# Design review: a minibinder against a bacterial cupin

The starting design is a 63-residue helical minibinder that meets its target, a bacterial cupin, with its first helix, a middle loop, and its third helix and tail. All structures and effects on binding described here are computed rather than measured.

Target sequence: MRGEDEIEWLPAALHRQLVQKELLSPAEAGELNLQLWKILRERTEPGGAILPHTHDTAEIIHFTRGEVRALLGGERTDCGPGDTLIVPAGAIHGVSNTAAGPSEQISFFIPEKGKENFGHTELEPDIEI

Starting binder: DYRREKKEILKEYREAKENGGLGTKEDLRDFIYENLPEYADVDLDSMTLDELKNLADNQFFPS

In silico complex, binder last:
Amino acid sequence: MRGEDEIEWLPAALHRQLVQKELLSPAEAGELNLQLWKILRERTEPGGAILPHTHDTAEIIHFTRGEVRALLGGERTDCGPGDTLIVPAGAIHGVSNTAAGPSEQISFFIPEKGKENFGHTELEPDIEI
Amino acid sequence: DYRREKKEILKEYREAKENGGLGTKEDLRDFIYENLPEYADVDLDSMTLDELKNLADNQFFPS
Repeated sequence: MRGEDEIEWLPAALHRQLVQKELLSPAEAGELNLQLWKILRERTEPGGAILPHTHDTAEIIHFTRGEVRALLGGERTDCGPGDTLIVPAGAIHGVSNTAAGPSEQISFFIPEKGKENFGHTELEPDIEI
Repeated sequence: DYRREKKEILKEYREAKENGGLGTKEDLRDFIYENLPEYADVDLDSMTLDELKNLADNQFFPS
């Protein structure tokens, strides 16, 4: 068991005003022989964003705090605590915190069955969040 | 623009890794501090090389 204070908040520097905690690291997932990249708890400050991007794993995003607008495949949807967004591998996605308070989410990054090399990410700077 | 700057940093990281660079703790630390101002107040010197590689590869610079 690891307490909340045992995991550091670190900048997610490819995004805007975002910090993250690694709840399960890629190394730990590998040690457990899991078909899993990582599990993150992410916090976005007001005006911050997970900028539009892709990665070669699926991502399941469960929102836990605050109100955000999520981008997925060209569609924008309001999300709040308890909502779940399913991002297929390769889908363009992002999350914008346009509210006055911070937002949080837990994200699970899951590669396709049998895929051994994963984690490739591309930023999409031509797409507005 | 900020978004285009981050994409160029990601490209630079990948190119350096492909050419055998950023293999020492000092080079990787310096790359992060020089290119990611969000890390200015994070103590990277307390991390091991493996921790720095994991940070770079899995949180913001996947290879």

Helix 1 lies across two target loops, one around Ala13 and the other running from Thr121 to Glu128, where it forms salt bridges. The middle loop covers target Pro11 and Ala13, while helix 3 reaches target Gln20, Pro26 and Lys38. Each step makes a mutation in the baseline, the best binder so far.

## 1. Y39W

Binder Tyr39, in the middle loop, rests against target Leu10, Pro11 and Ala13 and hydrogen-bonds to the Pro11 backbone. With Y39W in place, predicted binding falls, so tyrosine stays. The variant cannot be placed reliably on the target, leaving poor fit of the larger ring as only a guess.

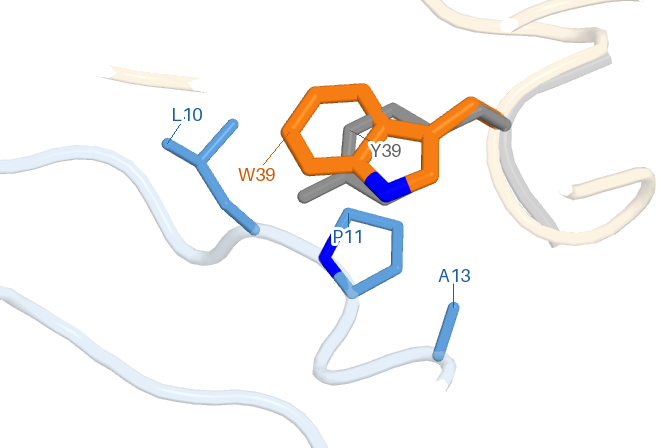
Y39W, with the old side chain in gray, the new one in orange, and target Leu10, Pro11 and Ala13 in blue. The close-ups each come from a single predicted structure, whose polar contacts are dashed; the text counts only contacts that most of the models share.

## 2. R3D

In helix 1, binder Arg3 touches target Pro125, hydrogen-bonds to the Ile127 backbone and pairs with Glu128. The R3D variant's affinity is estimated to be higher than the baseline's, and the mutation is carried forward. Asp3 forms a salt bridge with target Arg16 and lies against Leu51 and Pro125, while binder Leu10 gains contact with target Leu14. Switching charge partners may seat the helix better.

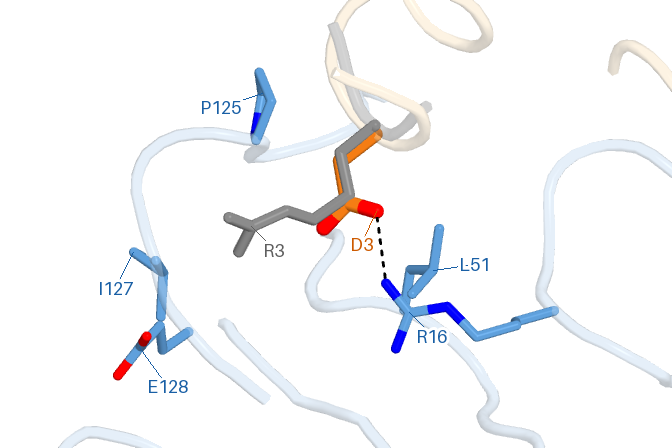
R3D with target Arg16, Leu51, Pro125, Ile127 and Glu128.

## 3. L10I

Binder Leu10, also in helix 1, leans on target Leu14. L10I leaves predicted affinity greatly diminished and is dropped. No dependable bound structure emerges, though isoleucine's branching near the backbone may suit this helical site poorly.

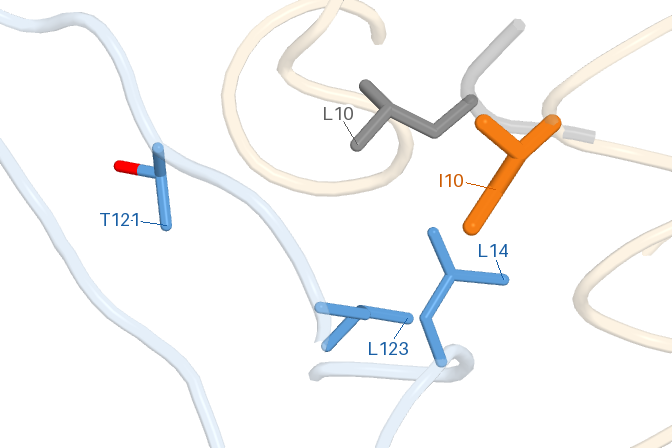
L10I with target Leu14, Thr121 and Leu123.

## 4. Q59I

In the current baseline, Gln59 of helix 3 hydrogen-bonds to the target backbone at Pro11 and Ala13 and touches Ala12. In silico, the Q59I variant's affinity declines sharply, and the baseline stands. Ile59 only grazes target Pro11, Ala13 and Leu14. Binder Leu55, Phe61 and Pro62 gain contacts, but in this background they apparently do not offset the lost hydrogen bonds and binder Tyr2's lost packing against target His15.

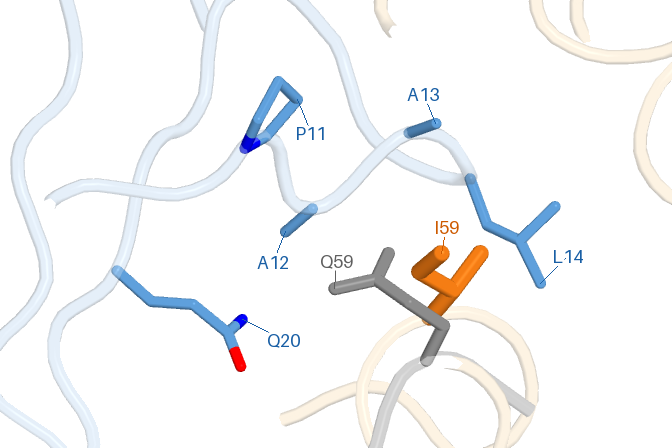
Q59I with target Pro11 through Leu14 and Gln20.

## 5. L36I

Binder Leu36, in the middle loop, sits against target Ala13. With L36I in place, modelled binding falls, so leucine is kept. Ile36 still meets Ala13 and helix 3 gains hydrogen bonds, but binder Tyr2 loses packing against target His15 and Leu51, as does binder Arg4 against Pro125. The altered branching may shift the binder at helix 1's expense.

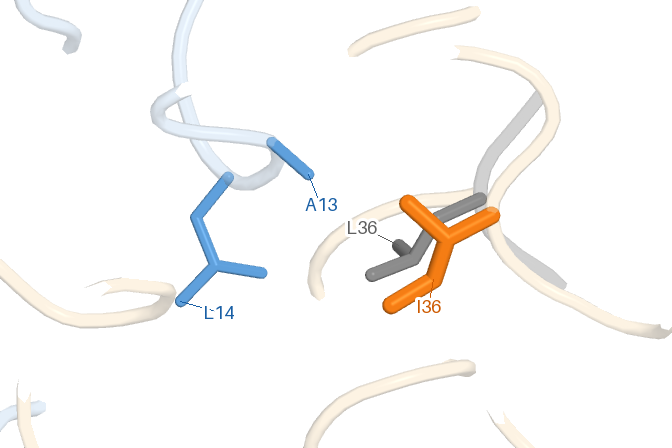
L36I with target Ala13 and Leu14.

## 6. R14H

From helix 1, binder Arg14 forms a salt bridge with target Glu122 and a hydrogen bond to the Thr121 backbone. The R14H variant's affinity is estimated to be far below the baseline's, and it is set aside. His14 makes no lasting contact, and binder Tyr2 loses packing. Histidine, shorter and mostly neutral, probably cannot replace either of arginine's interactions.

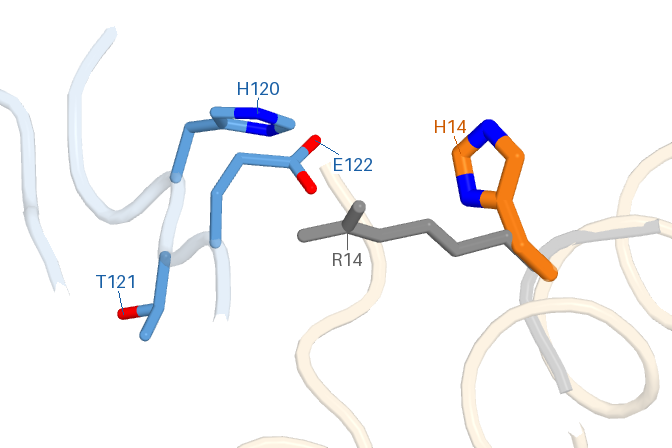
R14H with target His120, Thr121 and Glu122.

## 7. E38N

Binder Glu38, in the middle loop, lies over target Pro11 and Ala13. E38N greatly diminishes computed affinity, so glutamate remains. The variant's placement is too uncertain for contacts to explain the loss.

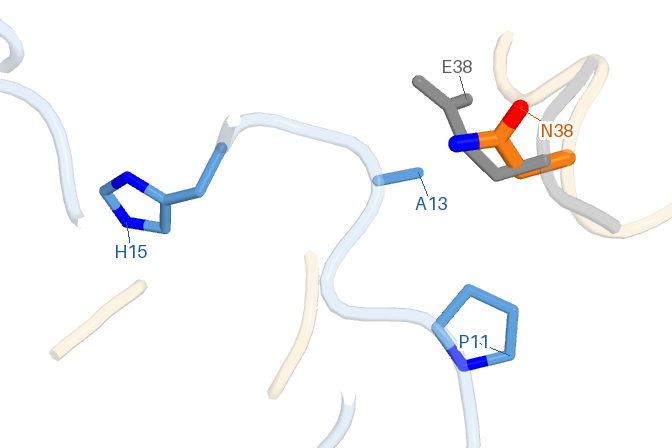
E38N with target Pro11, Ala13 and His15.

## 8. P62I

Pro62, in the binder's tail, has no persistent target contact in this baseline. In silico, affinity improves with P62I, which joins R3D in the baseline. Ile62 makes no persistent contact either, but binder Phe61 now meets target Leu14 and Leu123, and binder Leu10 also reaches Leu123. Removing proline's backbone constraint may let the tail settle onto this hydrophobic patch.

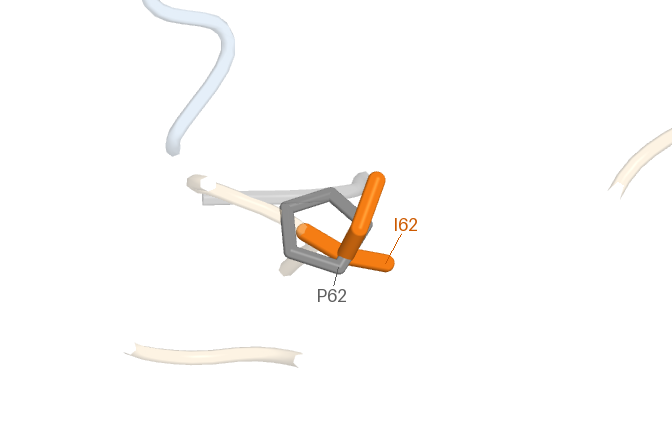
P62I, with no target residue near enough to be drawn.

## 9. R14K

Binder Arg14 still holds target Glu122 and the Thr121 backbone. With R14K in place, predicted binding falls steeply, and arginine stays. Lys14 keeps the salt bridge but loses the hydrogen bond. Binder Asn58 and Ile62 gain contacts, while Tyr2 loses packing against target His15, Arg16 and Leu51. Positive charge alone appears insufficient here.

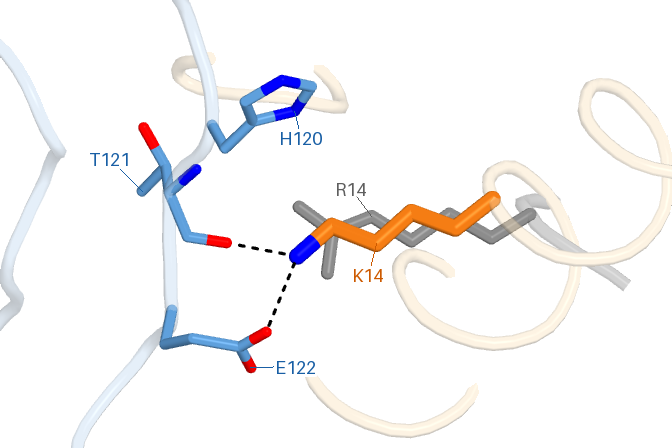
R14K with target His120, Thr121 and Glu122.

## 10. D3L

Binder Asp3 pairs with target Arg16 and touches Leu51 and Pro125. The D3L variant's affinity is estimated to be lower than the baseline's, so aspartate is retained. Leu3 nestles against target Leu51, Leu123 and Pro125, but the salt bridge is gone and the binder's tail loses some packing. The charge pair seems worth more than added hydrophobic surface.

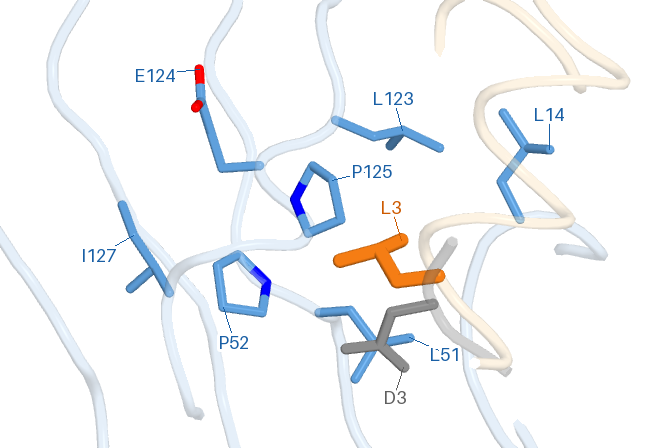
D3L amid target residues including Leu51, Leu123 and Pro125.

## 11. K7M

Binder Lys7, in helix 1, pairs with target Glu122, hydrogen-bonds to the Leu123 backbone and runs alongside Leu123 and Pro125. K7M diminishes predicted affinity and is not kept. Met7 preserves the packing but neither polar interaction, and binder Asp3, Arg4 and Leu10 lose contacts. Lysine's charged tip probably helps hold the helix in place.

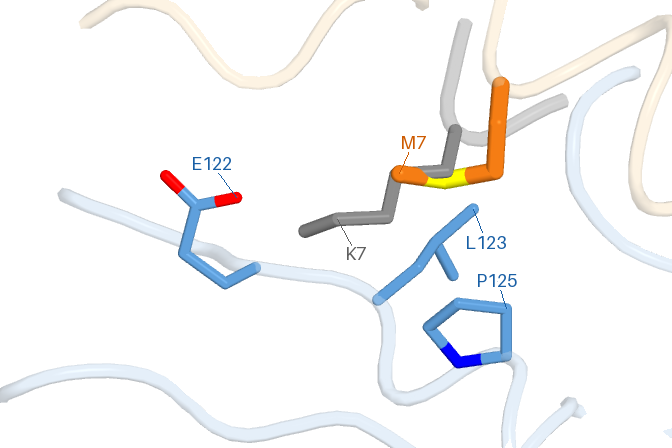
K7M with target Glu122, Leu123 and Pro125.

## 12. L36I

L36I recurs with P62I now present and binder Leu36 still against target Ala13. In silico, affinity declines greatly, leaving the baseline unchanged. Ile36 keeps that contact and binder Asn58 gains one with target Pro26, but binder Tyr2, Leu10 and Glu38 lose packing. The cost again appears to arise at other positions.

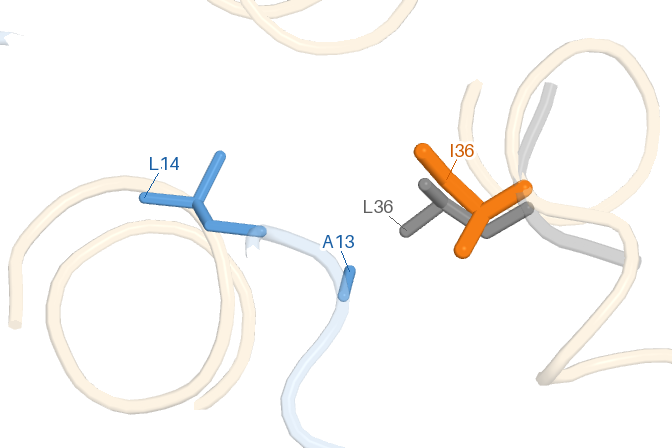
L36I beside target Ala13 and Leu14.

## 13. Q59I

Q59I also recurs alongside P62I, replacing the glutamine that bonds to the target's Pro11 and Ala13 backbone and touches Ala12. With it in place, predicted binding rises, and this variant becomes the baseline. Ile59 again only brushes the target. Binder Asn54, Leu55 and Phe61 gain contacts with target Glu22, Leu10 and Trp37, respectively, while binder Leu10 and Phe61 give up some earlier packing. Only P62I distinguishes this variant from that of step 4, suggesting that the altered tail makes the rearrangement favorable.

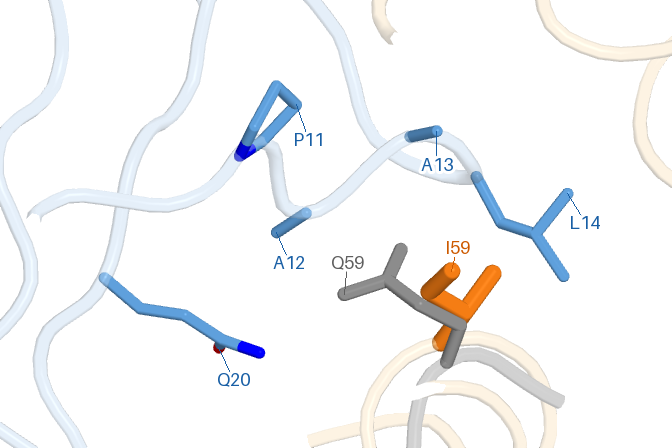
Q59I beside target Pro11 through Leu14 and Gln20.

## 14. I59Y

Binder Ile59 lies at the very edge of contact with target Pro11, Ala13 and Leu14. The I59Y variant's affinity is estimated to be far lower than the baseline's, so isoleucine stays. The aromatic ring may be too bulky, but there is no trustworthy bound structure to confirm that.

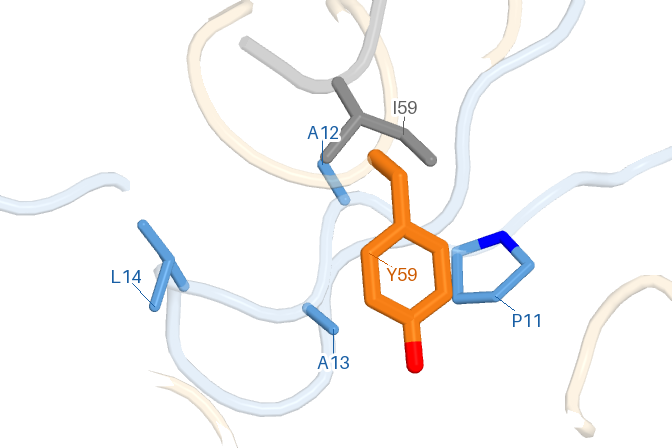
I59Y with target Pro11, Ala12, Ala13 and Leu14.

## 15. R14K

With Q59I now present, binder Arg14 continues to engage target Glu122 and the Thr121 backbone. R14K leaves computed affinity greatly diminished and is discarded. Lys14 again keeps only the salt bridge. Despite gains elsewhere, binder Tyr2 loses its hold on target His15 and binder Asp3 leaves Leu51, suggesting a disturbance along helix 1.

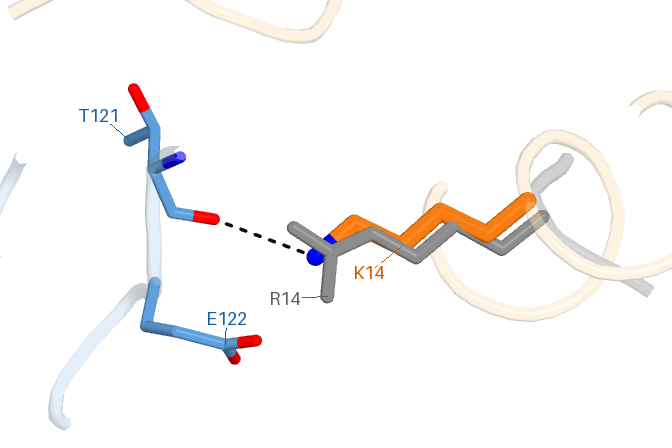
R14K with target Thr121 and Glu122.

## 16. R14V

R14V puts a small, branched side chain in place of the binder arginine that engages target Thr121 and Glu122. In silico, affinity declines sharply, and arginine is kept. Val14 makes no stable contact, and binder Tyr2 and Asp3 lose packing, although Asn58 and Phe61 gain hydrogen bonds. Valine presumably lacks both the reach and the polarity this site needs.

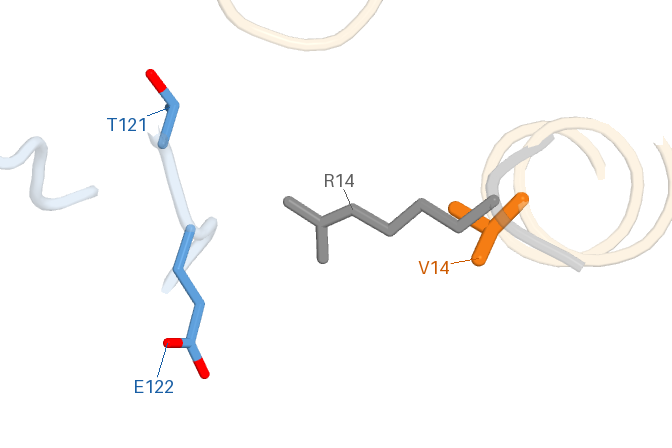
R14V with target Thr121 and Glu122.

## The resulting design

The best design carries R3D, Q59I and P62I. It is predicted to bind far better than the start, with a confidently modelled interface.

Final binder: DYDREKKEILKEYREAKENGGLGTKEDLRDFIYENLPEYADVDLDSMTLDELKNLADNIFFIS

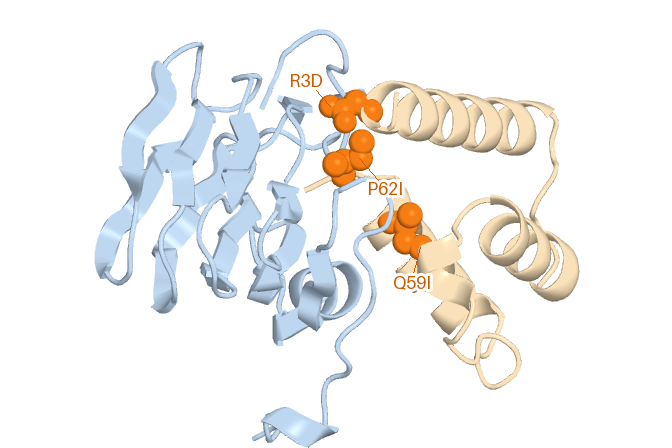
The final complex, with the target in pale blue, the binder in pale orange, and the R3D, Q59I and P62I side chains as orange spheres.

## What this target wants

Along helix 1, the predictions favor specific polar partners: Asp3 for target Arg16, and Lys7 and Arg14 for target Glu122 and the neighboring backbone. Histidine, lysine and valine all do far worse at position 14, probably because only arginine supplies both the salt bridge and the backbone hydrogen bond. Binder Tyr2 is never mutated, but its packing against target His15 disappears in many of the variants predicted to be weaker.

Over the target's Pro11 to Leu14 loop, the predictions favor keeping binder Leu10, Leu36, Glu38 and Tyr39. Near the binder's end they favor isoleucine at 62, which in the final model lies against target Leu14, His15, His53, Thr121 and Leu123. Isoleucine at 59 is favored only alongside it, so a mutation can merit a second test once a neighbor changes.

The predictions argue against larger aromatics at binder positions 39 and 59, isoleucine at 10 and 36, asparagine at 38, and trading helix 1's salt bridges for hydrophobic contact.